# Changing a nanobody against a TerB family protein

A phenylalanine on a helix stands out among the many charged and polar residues at this site on a TerB family tellurite resistance protein from Bacillota. The binder is a nanobody (VHH). All structures and binding effects here are computed rather than measured, and they may be mistaken.

Target sequence: MDFFSKDQSFHTSSKYEPIYQFFNTKYKIGYKDLFLVCAAIGAKNDKRTQPLDQKGREFRSSFFSDKERKLVYSIILNDEEKGKNLESFSNSEFPKVARKLLQEYAEGGMDLLIEKVFKEKWNGHSLDDDHDRYEIDLLKYILADYKEVPF

Starting nanobody: QVQLVESGGGLVQAGGSLRLSCAASGLTFSNYFMGWFRQAPGKEREFVAAIDSDGRTAYADSVKGRFTISRDNSKNTQYLQMNSLKPEDTAVYYCAAGDPDVTIRPEDFDYWGQGTQVTVSS

The predicted pose of the binder on its target:
Amino acid sequence: MDFFSKDQSFHTSSKYEPIYQFFNTKYKIGYKDLFLVCAAIGAKNDKRTQPLDQKGREFRSSFFSDKERKLVYSIILNDEEKGKNLESFSNSEFPKVARKLLQEYAEGGMDLLIEKVFKEKWNGHSLDDDHDRYEIDLLKYILADYKEVPF
Amino acid sequence: QVQLVESGGGLVQAGGSLRLSCAASGLTFSNYFMGWFRQAPGKEREFVAAIDSDGRTAYADSVKGRFTISRDNSKNTQYLQMNSLKPEDTAVYYCAAGDPDVTIRPEDFDYWGQGTQVTVSS
Repeated sequence: MDFFSKDQSFHTSSKYEPIYQFFNTKYKIGYKDLFLVCAAIGAKNDKRTQPLDQKGREFRSSFFSDKERKLVYSIILNDEEKGKNLESFSNSEFPKVARKLLQEYAEGGMDLLIEKVFKEKWNGHSLDDDHDRYEIDLLKYILADYKEVPF
Repeated sequence: QVQLVESGGGLVQAGGSLRLSCAASGLTFSNYFMGWFRQAPGKEREFVAAIDSDGRTAYADSVKGRFTISRDNSKNTQYLQMNSLKPEDTAVYYCAAGDPDVTIRPEDFDYWGQGTQVTVSS
């Protein structure tokens, strides 16, 4: 199984572009990095959301580090719906399924961050720029979420 | 001041080959995401190929298997080897450099060359 032998194009949703751009501009957190964080949060919480669109930022799977690739495989293999059927996917089908799954988990993960972390600081269009602790807030949420992992 | 200078463009018959070069001054390629874009008349600038600081590569589907991007950090230069050229490859080709956590949209690259014309005759 070699998802990363063929380059895949991933997109963020335009729905959350202001959040991706805010973290990139203010904290120098890359779009790929925040996307993967959101995908991990979504996967850990079994939260998938159909992305609004694919008009956000585009990045390619060929640029994932070895650690990022391992994270992606762990997300895909642990999915109860698609992971159960992993052997049935051809080399041409598996990358498409994995791309869709990652994008759904990333959208779902961002939904959770809005619900649990950003809350009223997200007004539907922008994050409250007077707040300067979003990076710390995100880290605290991630640490608390992982301590609750049943594994 | 940062400058990217493309060279190697020209006229070639379909099925032929060209090698484009992009030399940089004022920045160190080893710290940057490097790419090639192209723009045909009346069309938007489109992604062709990219290479990261670790040598990982990506290609547009339309050029995959025919084009090869590479870099030589000791010469502060990147290259695009273009084989099996087709008339639809005719465009101005631009060298670009940007943030290592790259999206591949043209607006996400910080530095651009002036472009080199590639014309593929049928």

Numbering is sequential along each chain, without an antibody numbering scheme. Every change is in the binder, and each mutant is built on and compared with the running best. That is initially the starting design, which has no reliable modelled pose.

## D52K + V102T

Binder Asp52 in CDR2 and Val102 in CDR3 have no assignable contacts yet. Does D52K + V102T improve recognition of the target?

Result: No, predicted recognition worsens, and the starting design stays. The mutant also lacks a reliable pose, so contacts offer no explanation.

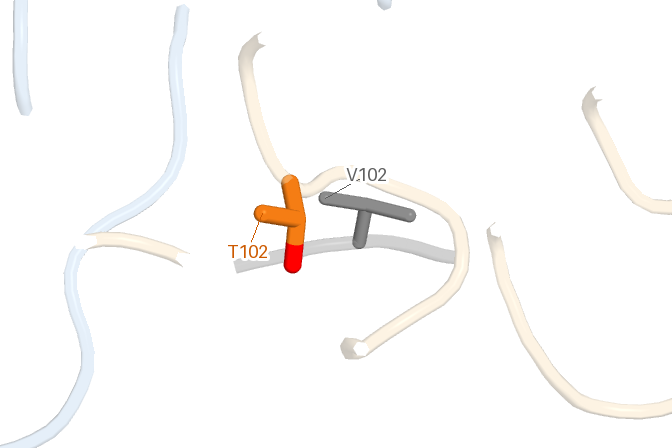
V102T has no target residue near enough to draw; close-ups show old side chains in gray, new ones in orange and target residues in blue. These views use one predicted model apiece and draw its polar contacts as dashes; a bond that most other predictions lack is treated as absent in the text.

## T57D

Binder Thr57 in CDR2 likewise has no known partner. Might T57D be expected to bind more poorly?

Result: No, it is predicted to bind better and becomes the running best. A credible pose appears, with a backbone hydrogen bond between Asp57 and target Ser62. That bond needs no carboxylate, so aspartate may help indirectly, perhaps by settling the loop.

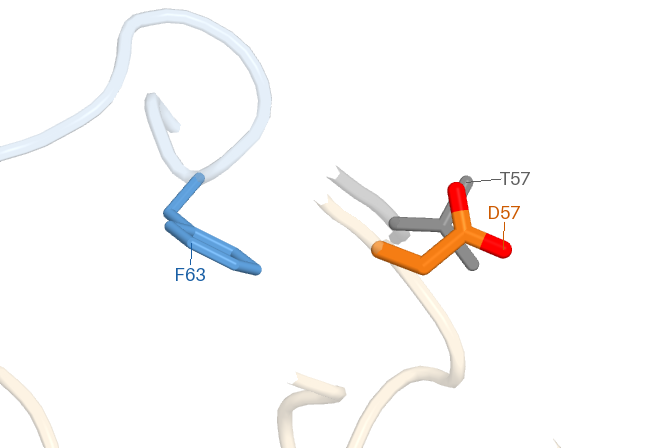
T57D with target Phe63.

## I51F + I104R

Binder Ile51 in CDR2 grazes target Phe63. Ile104 in CDR3 pairs backbone to backbone with target Glu58 and rests against Glu58 and Arg60. If the running best acquires I51F + I104R, which way does binding move?

Result: Sharply downward, by prediction, and the pair is dropped. No dependable pose remains. Arginine may be repelled by target Arg60, or the larger ring at 51 may distort CDR2.

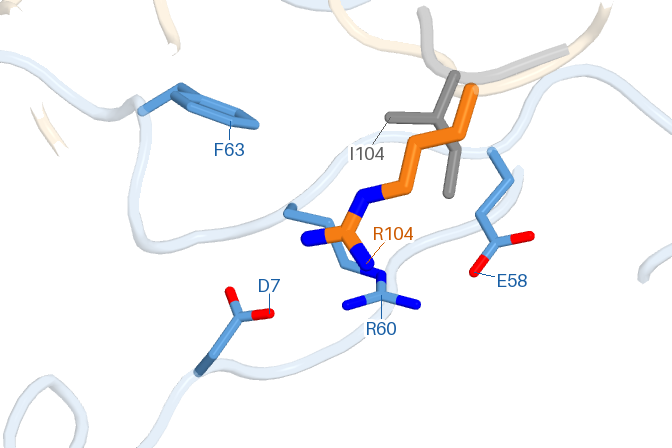
I104R laid onto the earlier pose, with target Asp7, Glu58, Arg60 and Phe63.

## R56S + I104Y

Binder Arg56 in CDR2 lies against target Ser62 and Phe63 and forms a salt bridge with Asp66, close to the like-charged Arg69. Ile104 holds the target strand at Glu58 and Arg60. What does R56S + I104Y do to binding?

Result: It severely impairs predicted binding and is discarded. The pose becomes uncertain. Serine lacks arginine's reach and charge, and tyrosine may be too bulky for the strand, so either could be responsible.

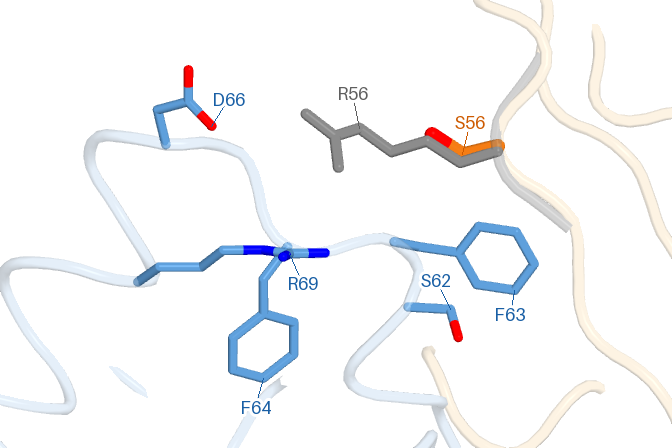
R56S laid onto the earlier pose, with target Ser62, Phe63, Phe64, Asp66 and Arg69.

## P100S + R105N

In binder CDR3, Pro100 has no lasting target contact. Arg105 hydrogen-bonds to the backbone of target Gly56 and sits near the positive Arg57. Does P100S + R105N improve recognition?

Result: Yes, predicted recognition improves, and both changes carry forward. Asn105 packs against target Arg57 and hydrogen-bonds to the Glu58 backbone, although binder Thr103 loses its packing against target Glu58 and Phe59. Relief of charge repulsion is a plausible reason. Ser100 makes no steady contact but could contribute through loop shape.

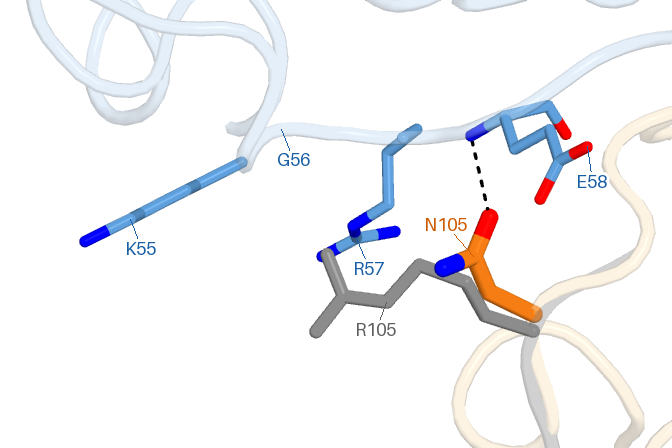
R105N with target Lys55, Gly56, Arg57 and Glu58.

## N31S + V102T

Binder Asn31 in CDR1 has no regular partner, while Val102 leans on target Lys32. Might N31S + V102T be expected to bind more poorly?

Result: No, the prediction is better binding, and this becomes the running best. Ser31 stays out of steady contact, and Thr102 packs against target Phe63. That shift may help, but neither change is tested alone. V102T also appears in the poorer first mutant, so any benefit may depend on context.

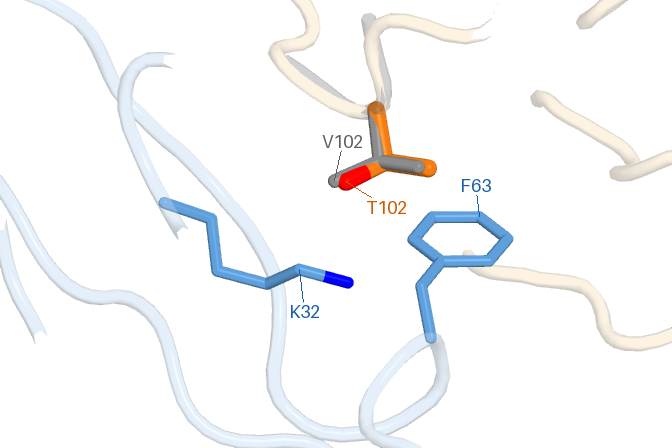
V102T with target Lys32 and Phe63.

## R56L + D57S

Binder Arg56 covers target Ser62 and Phe63, and Asp57 has its backbone hydrogen bond to Ser62. If the running best acquires R56L + D57S, where does binding go?

Result: Far downward in the model, so neither change is kept. The binder no longer has a trustworthy pose. Removing both charged side chains may unsettle the stretch of CDR2 that meets the target helix.

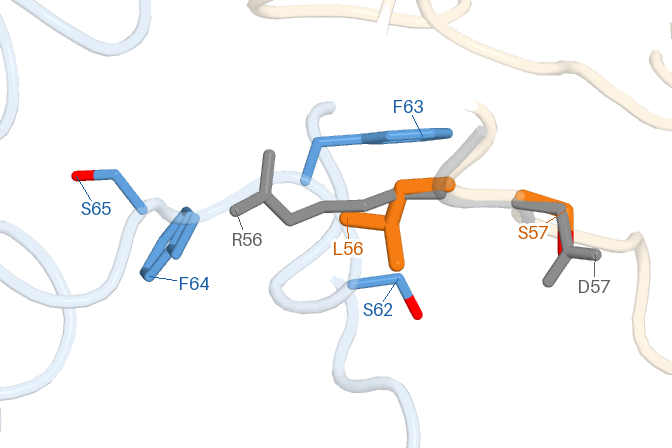
R56L + D57S laid onto the earlier pose, with target Ser62, Phe63, Phe64 and Ser65.

## Y59F

Binder Tyr59 in CDR2 makes a backbone hydrogen bond with target Arg60. What does Y59F do to binding?

Result: It leaves predicted binding about the same, and Tyr59 stays. Phenylalanine keeps the hydrogen bond, which suggests that the tyrosine hydroxyl adds little.

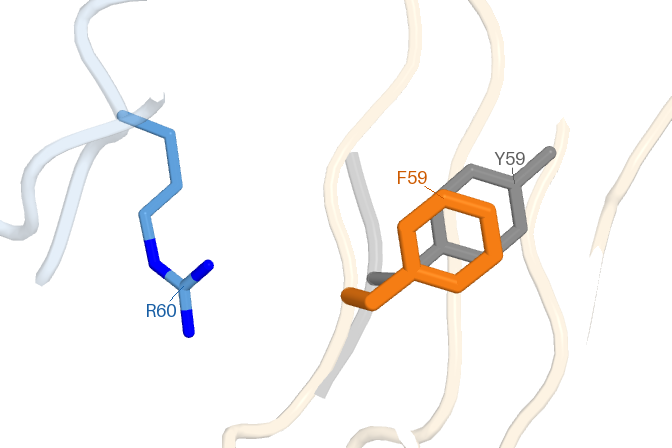
Y59F with target Arg60.

## D101L + E107Q

In binder CDR3, Asp101 brushes target Tyr31, while Glu107 packs against target Arg57 and forms a salt bridge with it. Does D101L + E107Q improve recognition?

Result: No, predicted recognition is essentially unaffected, and the running best stands. Leu101 only skims target Asn24 and Gly30. Gln107 keeps the packing without the salt bridge, so that bridge may be dispensable, unless the changes offset each other.

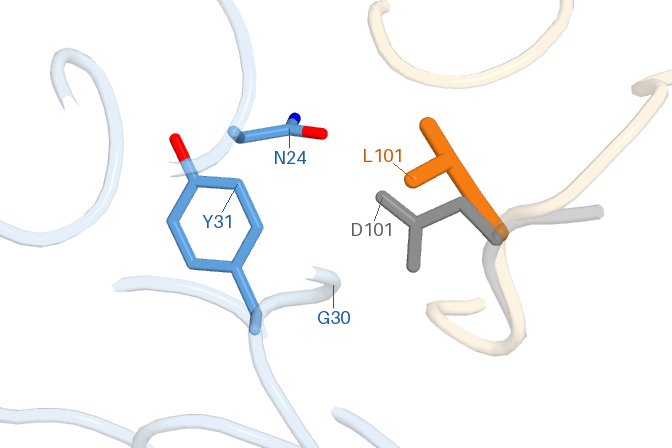
D101L with target Asn24, Gly30 and Tyr31.

## R56V + D101A

Binder Arg56 rests on target Ser62 and Phe63, and Asp101 lightly touches target Tyr31. Might R56V + D101A be expected to bind more poorly?

Result: Yes, much poorer binding is expected, and the pair is set aside. Val56 still meets both target residues, but binder Asp57 loses its hydrogen bond to Ser62, and Ala101 has no steady contact. Since Asp101 contacts so little, the likelier cause is short, branched valine disturbing CDR2.

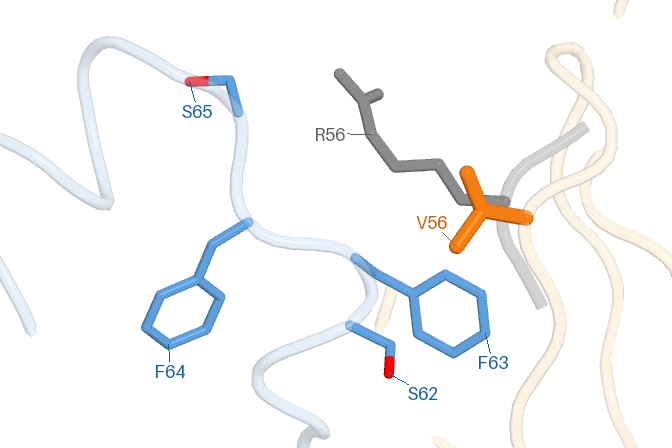
R56V with target Ser62, Phe63, Phe64 and Ser65.

## D57T + T103F

Binder Asp57 has its backbone bond to target Ser62, and Thr103 in CDR3 packs against target Tyr31 and Arg57. If the running best acquires D57T + T103F, which way does binding move?

Result: Steeply downward, as computed, and the running best is retained. Thr57 keeps the bond, while Phe103 lies on target Gly30 and Tyr31. Binder Ile104 loses its backbone pairing with target Glu58, and binder Lys64 comes near the like-charged target Arg60. The large ring may pull CDR3 off the strand, though undoing the helpful T57D could also matter.

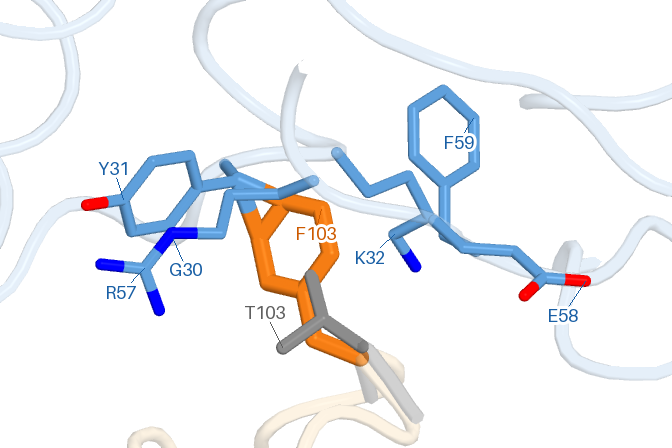
T103F with target Gly30, Tyr31, Lys32, Arg57, Glu58 and Phe59.

## G98R + D101K

Binder Gly98 in CDR3 makes no sustained target contact, and Asp101 just reaches target Tyr31. What does G98R + D101K do to binding?

Result: It enhances predicted binding, and both changes join the running best. Lys101 packs against target Gly30, while Arg98 finds no steady partner. Lysine's reach may help, or replacing glycine may stiffen the loop. The contacts do not settle which.

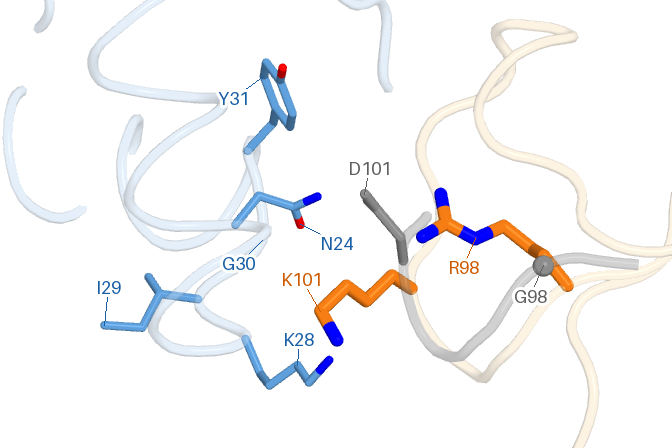
G98R + D101K with target Asn24, Lys28, Ile29, Gly30 and Tyr31.

## I104H

Binder Ile104 pairs with the backbone of target Glu58 and packs against Glu58 and Arg60. Does I104H improve recognition?

Result: No, predicted recognition worsens greatly, and Ile104 stays. This single change is enough to leave the pose unresolved. Isoleucine's nonpolar, beta-branched side chain probably suits strand pairing and fits against the carbon chains of those target residues. Histidine lacks that shape, as do the arginine and tyrosine tried earlier.

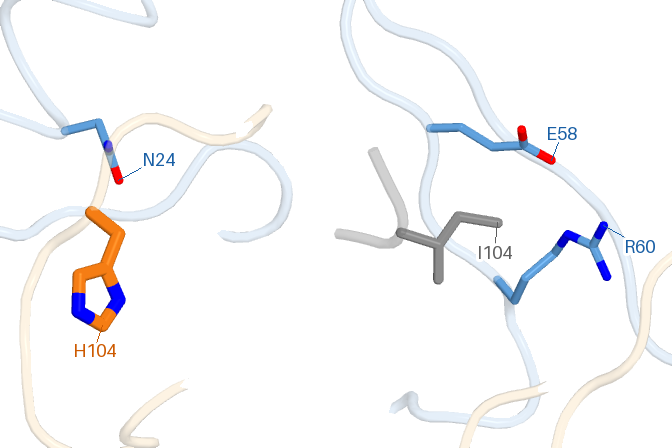
I104H laid onto the earlier pose, with target Asn24, Glu58 and Arg60.

## R56N + D108K

Binder Arg56 packs against target Ser62 and Phe63 and forms a salt bridge with Asp66, near Arg69. Asp108 in CDR3 has both packing and a salt bridge with target Arg57. Might R56N + D108K be expected to bind more poorly?

Result: Yes, far poorer binding is predicted, and both changes are dropped. No convincing pose emerges. Asparagine cannot replace arginine's salt bridge, and lysine would face the positive target Arg57, so either may do the damage.

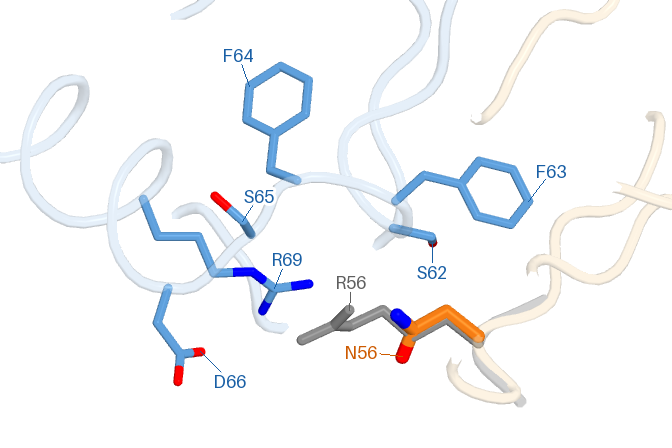
R56N laid onto the earlier pose, with target Ser62, Phe63, Phe64, Ser65, Asp66 and Arg69.

## F33M + R56F

Binder Phe33 in CDR1 packs against target Phe63. Arg56 also meets Phe63, along with target Ser62 and Asp66, and lies near Arg69. If the running best acquires F33M + R56F, where does binding go?

Result: A long way down, by prediction, and the running best holds. The pose is again unreliable. Methionine gives up ring-to-ring packing, and a ring at 56 offers target Asp66 no charge, so both may contribute.

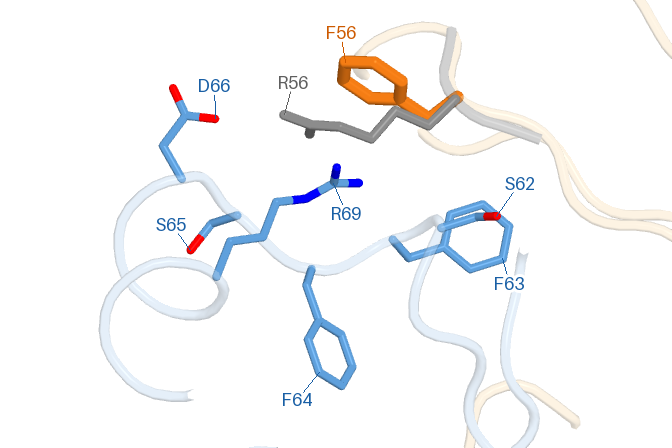
R56F laid onto the earlier pose, with target Ser62, Phe63, Phe64, Ser65, Asp66 and Arg69.

## The final design

The overall best carries N31S + T57D + G98R + P100S + D101K + V102T + R105N. It has a confidently modelled interface and is predicted to bind far better than the start.

Final nanobody: QVQLVESGGGLVQAGGSLRLSCAASGLTFSSYFMGWFRQAPGKEREFVAAIDSDGRDAYADSVKGRFTISRDNSKNTQYLQMNSLKPEDTAVYYCAARDSKTTINPEDFDYWGQGTQVTVSS

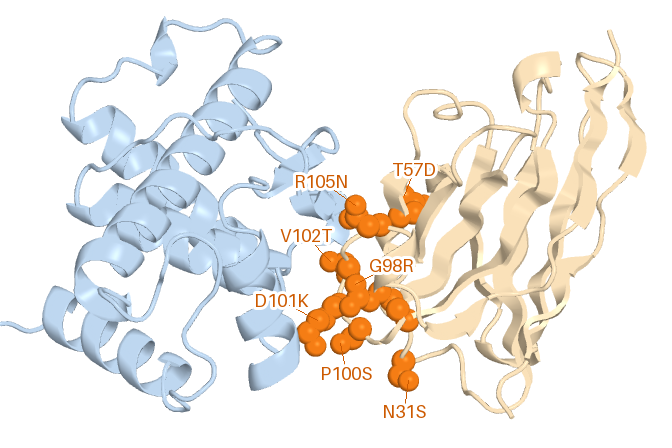
The final complex, with the target in pale blue, the binder in pale orange and side chains that differ from the start as orange spheres.

## What this target wants from a binder

The predictions favor surrounding target Phe63, here with binder Phe33, Ala50, Asp52, Arg56, Ala58 and Thr102. Binder position 56 appears to need a long, positive side chain that can reach target Asp66. Every mutant replacing it fares much worse, though each carries a second change. Aspartate is favored over threonine at binder 57, and either tyrosine or phenylalanine serves at 59.

Along the target strand from Arg57 to Arg60, the predictions favor backbone pairing through binder Ile104, flanked by a small residue at 103 and a neutral, polar one at 105. Binder Asp108 and Glu107 complement target Arg57, with the charge at 107 apparently optional. Lys101 and Arg98 are favored as a pair.

The predictions argue against bulky or polar replacements at binder 104, a large ring at 103, loss of Arg56, and positive charge facing target Arg57. Of these, only the warning at 104 is backed by a change tested alone.